The most distinctive residue of this site is a proline, the second in a Pro-Thr-Pro loop that a helical binder has to lie against without much help from hydrogen bonds. The target is the ricin B-like lectin from the mushroom Clitocybe nebularis, and the binder is an 81-residue helical minibinder.

Target sequence: MSITPGTYNITNVAYTNRLIDLTGSNPAENTLIIGHHLNKTPSGYGNQQWTLVQLPHTTIYTMQAVNPQSYVRVRDDNLVDGAALVGSQQPTPVSIESAGNSGQFRIKIPNLGLALTLPSDANSTPIVLGEVDETSTNQLWAFESVSAV

Starting binder sequence: QKFSLKDAEKYIKIIIKDASKMSEDEFYDLIEKLLEFLEEFFEEPKTEEDKKEAAKLELKAIYLLIKLYENKKAKKEAKKQ

The two are predicted to dock like this:
């Protein structure tokens, strides 16, 4: 039902070569979070690895990149369709909910019908909030546990 | 009947003040009740501005609860050592 807390690579279901990525491993506030291909070196993997911390007994989590340790946040808490997702020291908690298929999840803002959406397969496309669309796979995400390296 | 945004803000301040003293079971029950109440608030249509402000308050409350939970877990682990 809910995803186990832990550290994951998170891949878009529509655009299967795109991971949730903190641009350039930049720790600055408001660094864009993008869909990006898997980094080829281990030193570059931490900005594509996300640690989930759960509010117990809920589907609600914060998401923090392994390195740098920035959280996923909606820029300026502007909770609207099209809003950018950015790295920040202040997280936006999200609801990570199963989307019917095993291993596929929608990452939502609770109660607002908005989900993290990758609008294009182009490398480095910003991830934005989109209105939940049950027919769209570009707002579905596959979580792969990260083994210790 | 309906829980106002000002009531929710007041509730969050009480939660912060008292939550460190709650048992683990009381804390889980509080989380459930708060989230159920906030969900009920969102069942009724509001202006878009009211919905945005309520969502910001909800997310702030959730984040504070996550921080409090992690603090309780850290204290529990320290006692085991």
């Amino acid at each position: 039902m809910s995803i186990t807390p832990g550290t994951y690579n998170i891949t878009n279901v529509a655009y299967t070569n795109r991971l949730i990525d903190l641009t350039g491993s930049n720790p600055a506030e408001n660094t864009l979070i993008i869909g990006h291909h898997l980094n080829k070196t281990p030193s570059g993997y931490g900005n594509q690895q996300w640690t989930l911390v759960q509010l117990p007994h809920t589907t609600i989590y914060t998401m923090q990149a392994v390195n740098p340790q920035s959280y996923v946040r909606v820029r300026d808490d502007n909770l609207v369709d099209g809003a950018a997702l950015v790295g920040s020291q202040q997280p936006t908690p999200v609801s990570i909910e199963s989307a019917g298929n095993s291993g596929q999840f929608r990452i939502k803002i609770p109660n607002l019908g908005l989900a993290l959406t990758l609008p294009s397969d182009a490398n480095s496309t910003p991830i934005v909030l989109g209105e939940v669309d049950e027919t769209s796979t570009n707002q579905l995400w596959a979580f792969e546990s990260v083994s210790a390296v | 009947q309906k829980f106002s945004l000002k009531d929710a803000e007041k509730y969050i301040k009480i939660i912060i003040k008292d939550a460190s003293k709650m048992s683990e079971d009381e804390f889980y029950d509080l989380i459930e009740k708060l989230l159920e109440f906030l969900e009920e608030f969102f069942e009724e249509p509001k202006t878009e501005e009211d919905k945005k402000e309520a969502a910001k308050l909800e997310l702030k409350a959730i984040y504070l609860l996550i921080k409090l939970y992690e603090n309780k877990k850290a204290k529990k682990e320290a006692k085991k050592q």

That proline is the target's Pro93. Around it the target offers Ile60, Thr62 and Ile109 from strands and Leu55, Pro56, Leu79, Val80, Pro91, Pro110 and Leu112 from loops, with Asp77, Asn78 and Asn111 as polar points at the rim. The starting binder covers this mostly with helix 3: its Leu59 and Ile62 rest against Pro93, its Tyr63 against Pro91, and its Ile66 against Leu55. Two helix 3 side chains add hydrogen bonds, Lys52 to Asn78 and Glu58 to Asn111. Helix 2 contributes Tyr28 and Ile31 near Pro56, and Phe42 near Asn111. Structures and outcomes alike are computed, not measured: each effect is inferred from how favorably a structure prediction model rates the interface.

The first variant carries p.Leu59Val and p.Leu65Tyr in helix 3 of the binder: likely a much poorer binder than the baseline, which stays as it is. In the baseline, Leu59 touches the target's Leu79, Pro93 and Pro110, while Leu65 only grazes Leu55. Neither new side chain is placed reliably, so the contacts cannot say what fails. Valine is smaller than leucine and may fill the space among those three target residues less well, but the tyrosine could equally be at fault.

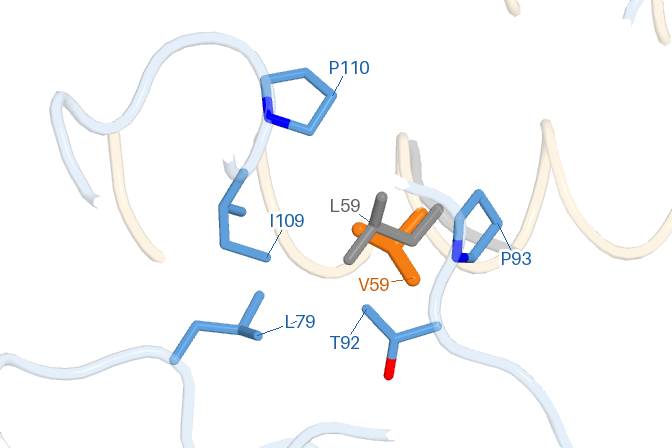
Close-up of p.Leu59Val, with the old side chain in gray, the new one in orange and the target's residues, including Leu79, Pro93 and Pro110, in blue. The close-ups each come from a single predicted structure, whose polar contacts are dashed; the text follows the consensus of the predictions, so the two can differ.

Next, p.Phe42Thr in helix 2 together with p.Ile66Leu in helix 3 may render the binder less potent at binding the target than the baseline, which is kept. Phe42 lies against the target's Asn111 and Ile66 against its Leu55; the model settles on no dependable position for either replacement. Threonine is small and polar where phenylalanine is large and greasy, which may cost contact at the Asn111 end. The share owed to leucine at 66, a change of shape more than of character, remains open.

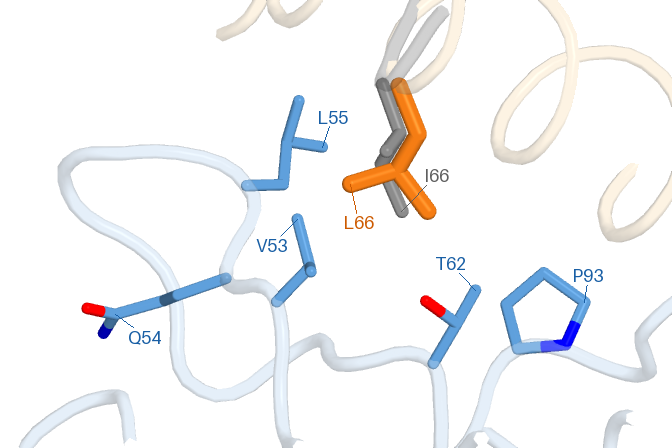
Close-up of p.Ile66Leu beside the target's Leu55, Thr62 and Pro93.

Versus the baseline, the variant combining p.Ile31Trp in helix 2 with p.Lys52Ile and p.Leu59Phe in helix 3 is probably the weaker binder, and the baseline does not change. Ile31 sits on the target's Leu55 and Pro56, Lys52 hydrogen-bonds to Asn78, and Leu59 meets Leu79, Pro93 and Pro110. None of the three new side chains has a trustworthy position. Two of them are much bulkier than what they replace and may not fit, but this is a guess, and the three effects cannot be separated.

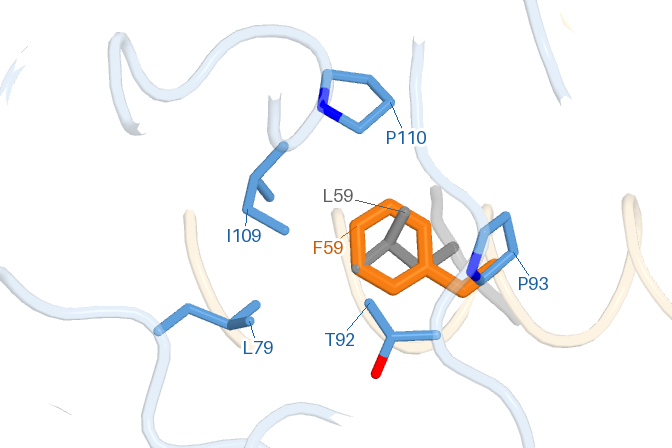
Close-up of p.Leu59Phe beside the target's Leu79, Pro93 and Pro110.

With p.Glu39Ser in helix 2 and p.Lys56His and p.Ile66Val in helix 3, binding is predicted to weaken, so the baseline stands. Glu39 has only a marginal contact with the target's Asn111, and serine has none. Lys56 lies along Asp77; histidine's side chain instead hydrogen-bonds to the Asp77 backbone. Val66 moves from Leu55 to Thr62, while the binder's Leu59 loses Pro110 and its Glu70 loses Val53. Histidine carries a positive charge less dependably than lysine, which may suit the acidic Asp77 less well, though any of the three replacements could matter.

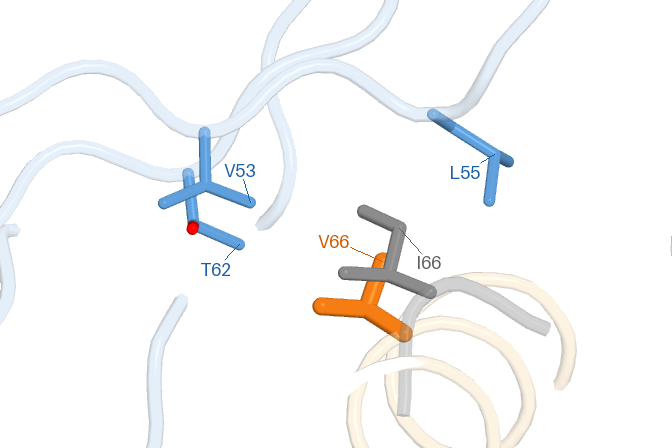
Close-up of p.Ile66Val beside the target's Val53, Leu55 and Thr62.

The pair p.Glu44Lys, in the loop after helix 2, and p.Lys52Ile, at the start of helix 3: likely a better binder than the baseline. Both replacements are carried forward. Residue 44 has no steady contact with the target before or after. At 52, the hydrogen bond to the target's Asn78 disappears and isoleucine brushes Leu79 and Val80 instead. A greasy side chain plausibly suits those two nonpolar neighbors, but the contact is slight, and the gain cannot be assigned to either replacement alone.

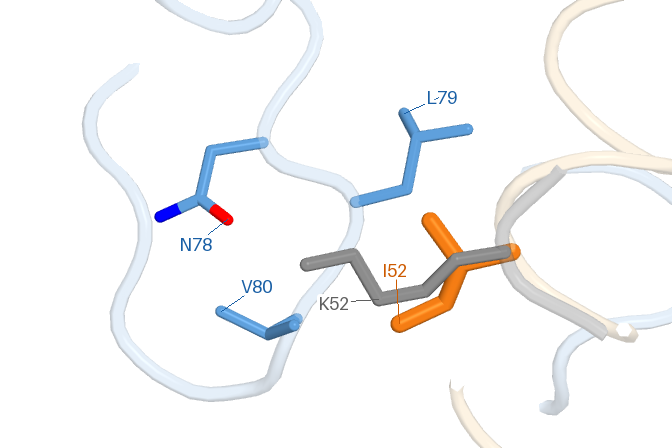
Close-up of p.Lys52Ile beside the target's Asn78, Leu79 and Val80.

On this updated baseline, p.Ile31Met in helix 2 with p.Leu59Met and p.Glu70Gln in helix 3 may render the binder far less potent at binding the target. The baseline is retained. Met31 keeps its predecessor's contacts with the target's Leu55 and Pro56, and Gln70 still lies on Val53. Met59 keeps Pro93 and Pro110 but loses Leu79. That loss is the one visible difference, and methionine's more flexible chain may hold the spot less firmly; it seems a small cause for so large a predicted drop.

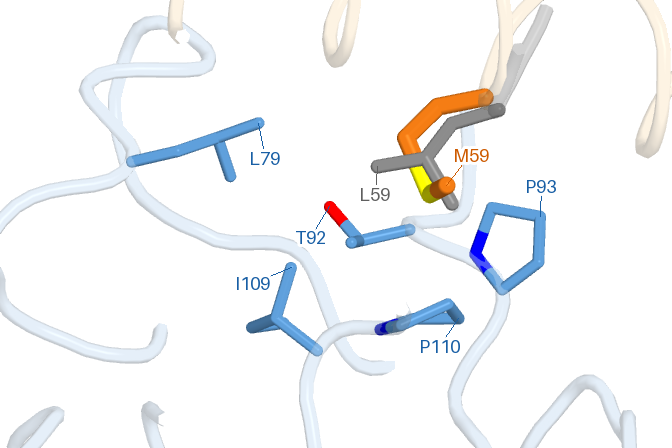
Close-up of p.Leu59Met beside the target's Leu79, Pro93 and Pro110.

Versus the baseline, the variant with p.Lys56Phe and p.Leu65Met, both in helix 3, is probably a much weaker binder, and nothing is carried forward. Lys56 rests along the target's Asp77, and Leu65 makes light contact with Leu55. Neither new side chain can be located with confidence. Phenylalanine has no positive charge to offer Asp77, a likely handicap, but the methionine may contribute as well.

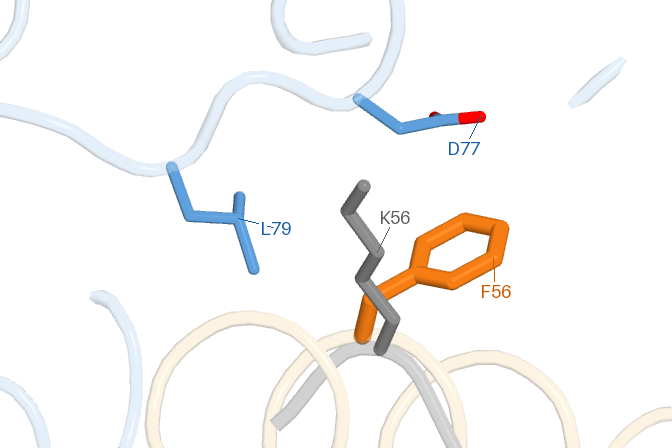
Close-up of p.Lys56Phe beside the target's Asp77 and Leu79.

With p.Phe42Leu in helix 2 and p.Ile62Leu in helix 3, binding is predicted to hold steady; the baseline is left alone. Leu42 still covers the target's Asn111, and Leu62 still reaches Ile60 and Pro93. The binder's Tyr63 adds Pro93 and its Leu65 settles more fully on Leu55, yet these extra contacts bring no predicted gain. Each replacement trades one greasy side chain for another, which fits the even result.

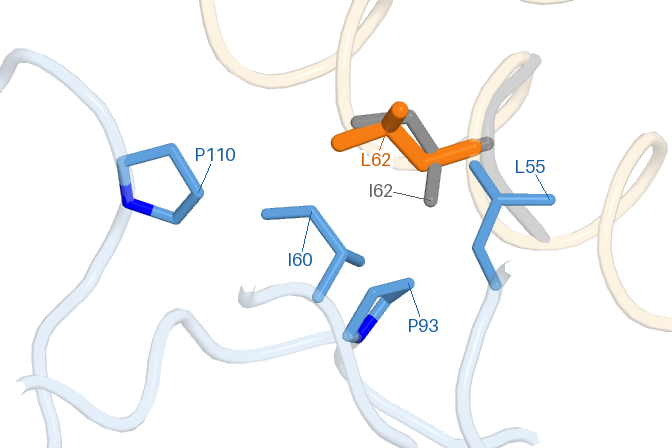
Close-up of p.Ile62Leu beside the target's Leu55, Ile60, Pro93 and Pro110.

The p.Ile52Gln and p.Ala55Asp replacements at the start of helix 3: likely a much poorer binder than the baseline, which holds. Ile52 brushes the target's Leu79 and Val80, and Ala55 sits on Leu112. Both new side chains are left without a reliable position. Aspartate puts a charge where a small nonpolar residue meets a leucine, a probable penalty, while glutamine also brings polarity to a greasy patch. The pair cannot be untangled.

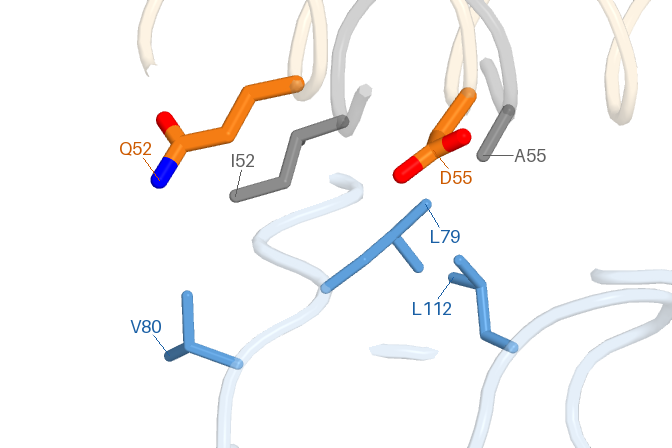
Close-up of p.Ala55Asp and p.Ile52Gln beside the target's Leu79, Val80 and Leu112.

The trio p.Tyr28Ile in helix 2 and p.Glu53Lys and p.Ile62Leu in helix 3 may render the binder more potent at binding the target than the baseline. All three are carried forward. Ile28 keeps the tyrosine's contacts with the target's Pro56 and His57, and residue 53 touches nothing steadily in either form. Leu62 holds Ile60 and Pro93, while Tyr63 again gains Pro93 and Leu65 gains Leu55. Those same gains accompany p.Ile62Leu in the variant with p.Phe42Leu, which is only on par, so the contacts do not account for the improvement.

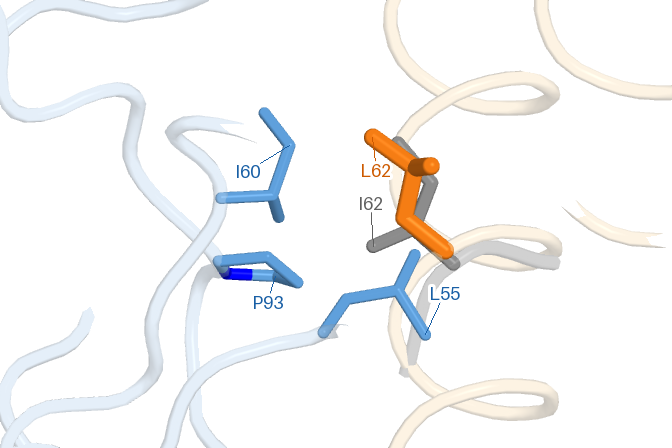
Close-up of p.Ile62Leu, here alongside p.Tyr28Ile and p.Glu53Lys, beside the target's Leu55, Ile60 and Pro93.

Versus the new baseline, the variant with p.Leu62Met, p.Leu65Phe and p.Glu70Trp, all in helix 3, is probably the weaker binder, and the baseline persists. On paper it gains: Met62 adds the target's Pro110 to Ile60 and Pro93, Phe65 stays on Leu55, and Trp70 keeps Val53 while its side chain hydrogen-bonds to the Gln54 backbone. The only listed loss is Ile31's contact with Pro56. Perhaps the larger side chains at 65 and 70 crowd the surface, but the contacts do not show it.

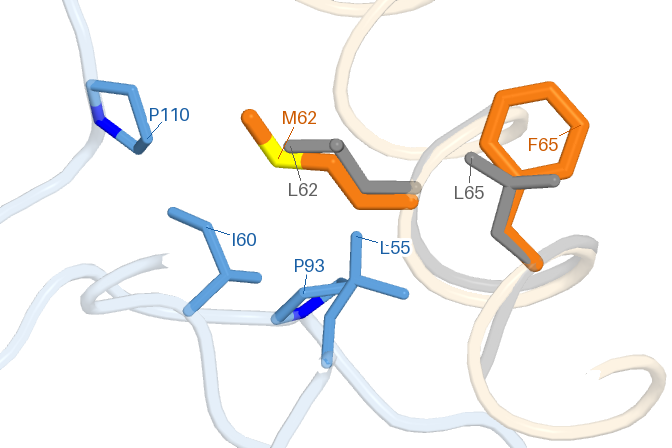
Close-up of p.Leu62Met and p.Leu65Phe beside the target's Leu55, Ile60, Pro93 and Pro110.

With p.Lys51Val, p.Tyr63Phe and p.Tyr69Asn, all in helix 3, binding is predicted to weaken, and the baseline remains. Val51 has slight contact with the target's Asn111 and Leu112, where lysine grazes only Leu112. Phe63 keeps Pro91 and Pro93 but loses Thr62, and Asn69 still touches Pro56. Over on helix 2, Ile28 lets go of Pro56 and His57, and Ile31 of Leu55. Asparagine is smaller and more polar than tyrosine, so it may cover this greasy edge less well, though the three replacements share the result.

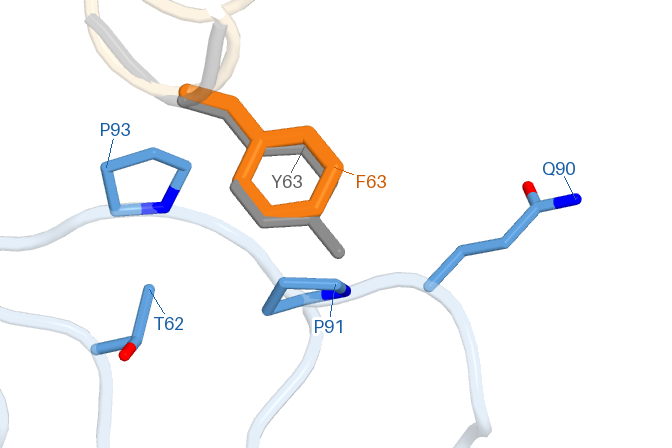
Close-up of p.Tyr63Phe beside the target's Thr62, Pro91 and Pro93.

The helix 3 pair p.Ala55Phe and p.Tyr63Asn: likely a much poorer binder than the baseline, which is unchanged. Phe55 stays on the target's Leu112. Asn63 keeps Pro91 and Pro93, and its side chain hydrogen-bonds to the Pro91 backbone, but Thr62 is lost. Elsewhere Ile31 loses Pro56, Lys56 loses Asp77 and Leu59 loses Pro110. Phenylalanine is far larger than alanine and may disturb its surroundings, which would fit losses spread this widely; the asparagine is not cleared, however.

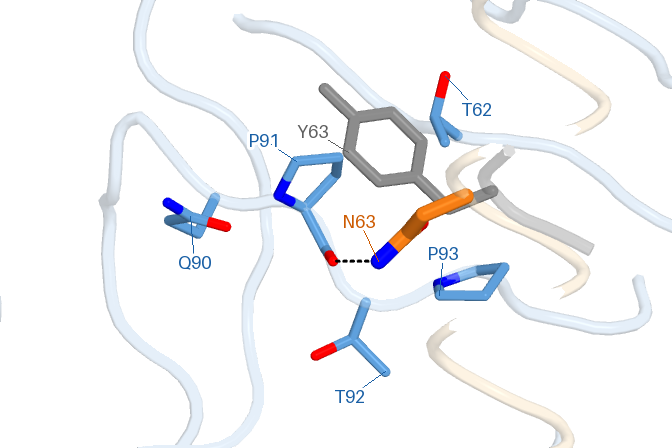
Close-up of p.Tyr63Asn beside the target's Thr62, Pro91 and Pro93.

Now p.Glu58Gln and p.Tyr63Thr, again in helix 3, may render the binder about as potent as the baseline at binding the target; neither is carried forward. Gln58 keeps the hydrogen bond to the target's Asn111 and adds one from its side chain to the Pro110 backbone. Thr63 is left with Pro91 alone, while Ile28 loses Pro56 and Leu59 loses Pro110. The extra polar contacts at 58 may offset what the smaller threonine gives up, although the pair does not prove it.

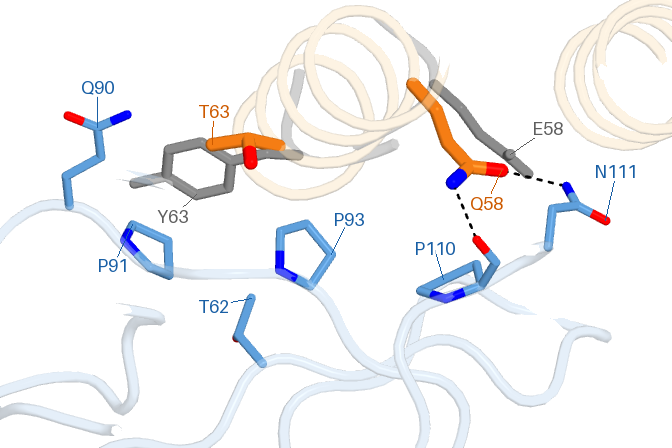
Close-up of p.Tyr63Thr and p.Glu58Gln beside the target's Thr62, Pro91, Pro93, Pro110 and Asn111.

Versus the baseline, the variant with p.Ile52Pro and p.Leu65Glu in helix 3 is probably a much weaker binder, and the baseline carries on. Pro52 still brushes the target's Leu79 and Leu112 but not Val80, and Glu65 stays near Leu55. On helix 2, Ile28 and Ile31 lose their listed contacts with Pro56, His57 and Leu55. Proline tends to disrupt helices, a plausible cause, but a charged glutamate against Leu55 is an equally reasonable suspect.

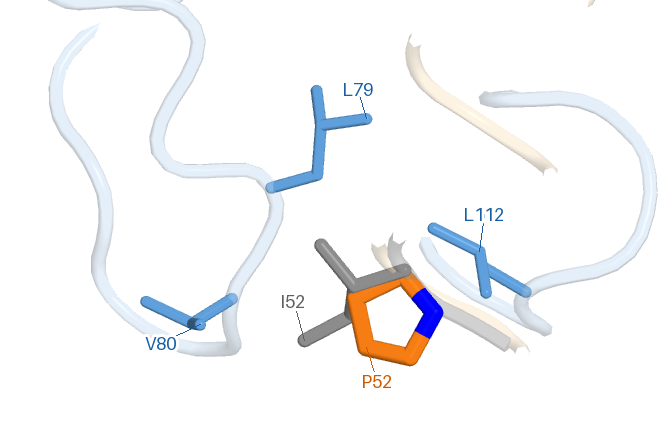
Close-up of p.Ile52Pro beside the target's Leu79, Val80 and Leu112.

With p.Glu32Asn in helix 2 and p.Leu62Tyr and p.Glu70Met in helix 3, binding is predicted to improve, and all three join the baseline. Residue 32 makes no steady contact in either form. Tyr62 keeps the target's Ile60 and Pro93 and adds Leu55, Met70 stays on Val53, and Lys56 gains Leu79. Ile28 and Ile31 lose contacts with Pro56, His57 and Leu55, so the helix 2 edge thins even as the prediction rises. Tyrosine's broad aromatic ring may suit the proline and its greasy neighbors, but the credit belongs to the trio.

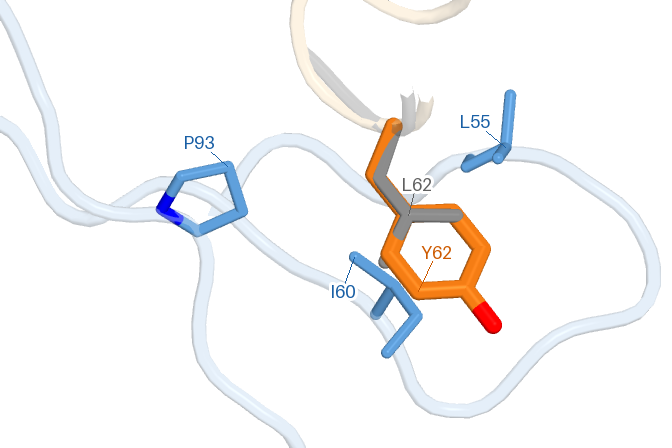
Close-up of p.Leu62Tyr beside the target's Leu55, Ile60 and Pro93.

The p.Lys56Ile, p.Tyr62Met and p.Tyr69Ile replacements in helix 3: likely a poorer binder than the baseline, which is kept. Ile56 still touches the target's Asp77 and Leu79. Met62 holds Leu55 and Ile60 but loses Pro93, Ile69 keeps Pro56 but loses Val53, and Leu59 loses Leu79. Two aromatic rings give way to smaller aliphatic chains, which may explain the thinner contact, while the lost charge at 56 may also count.

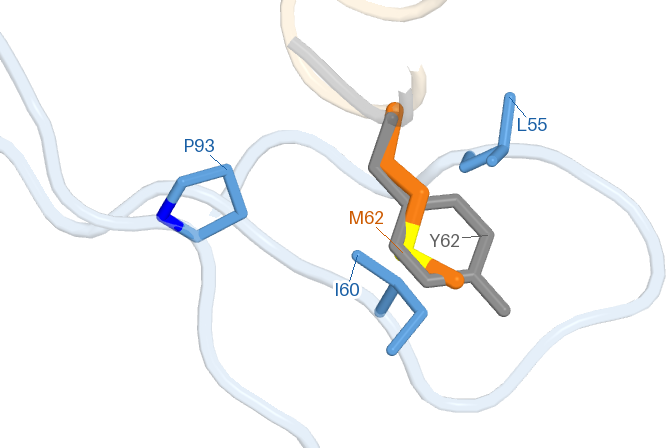
Close-up of p.Tyr62Met beside the target's Leu55, Ile60 and Pro93.

Finally, p.Phe42Ala in helix 2, p.Pro45Ala in the following loop and p.Leu59Gln in helix 3 may render the binder far less potent at binding the target than the baseline. None is adopted. Ala42 loses the target's Asn111, and residue 45 has no steady contact in either form. Gln59 gives up its contacts with Leu79, Pro93 and Pro110 for a side-chain hydrogen bond to the Pro93 backbone. Ile66 gains Pro93, but Lys56 loses Asp77 and Tyr63 loses Pro93. A polar side chain probably suits the greasy center poorly, though the loss at 42 may add to the damage.

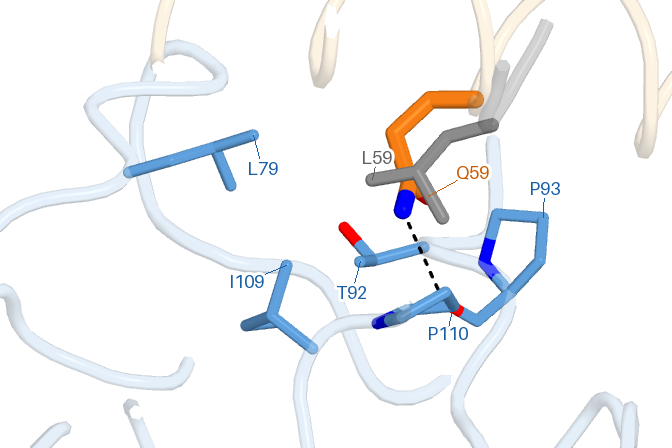
Close-up of p.Leu59Gln beside the target's Leu79, Pro93 and Pro110.

The best design is therefore the baseline that includes p.Tyr28Ile, p.Glu32Asn, p.Glu44Lys, p.Lys52Ile, p.Glu53Lys, p.Ile62Tyr and p.Glu70Met relative to the start. It is predicted to bind far better than the starting design, and the model is confident of its interface.

Final binder sequence: QKFSLKDAEKYIKIIIKDASKMSEDEFIDLINKLLEFLEEFFEKPKTEEDKIKAAKLELKAYYLLIKLYMNKKAKKEAKKQ

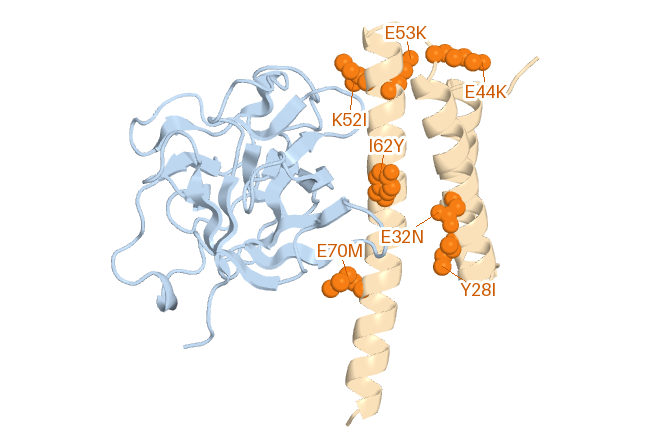
The whole final complex, with the target in pale blue, the binder in pale orange and the side chains that differ from the start as orange spheres.

What the predictions favor is a greasy helix 3 laid across the target's proline-rich loops, with a few polar contacts at the rim. Leucine at 59 is the clearest preference: valine, phenylalanine, methionine and glutamine there all appear in weaker variants, though always with companions. Position 62 wants a side chain that reaches Ile60 and Pro93. Tyrosine is the choice carried forward, leucine is acceptable, and methionine appears only in weaker variants. Leucine at 65, isoleucine at 66 and tyrosine at 69 are also best left alone, since no replacement tried at any of them belongs to an improved variant.

At the rim, lysine at 56 suits Asp77, and histidine, phenylalanine and isoleucine all sit in weaker variants. Alanine at 55 appears to want to stay small and uncharged beside Leu112. Glutamate at 58 can hold Asn111, and glutamine looks tolerable. Position 63 is less settled: tyrosine is retained, and threonine passes alongside glutamine at 58, but phenylalanine and asparagine come with weaker predictions. Position 42 favors a sizable greasy residue, phenylalanine or perhaps leucine, over threonine or alanine.

Isoleucine at 52 and methionine at 70 belong to improved variants, but neither is tested alone. The things to avoid are polar replacements at 59, charge at 55 or 65, and proline at 52, each a warning drawn from combined replacements. A longer list of contacts is no guarantee either: some variants gain contacts without any predicted benefit, and the best one gives up part of its helix 2 edge.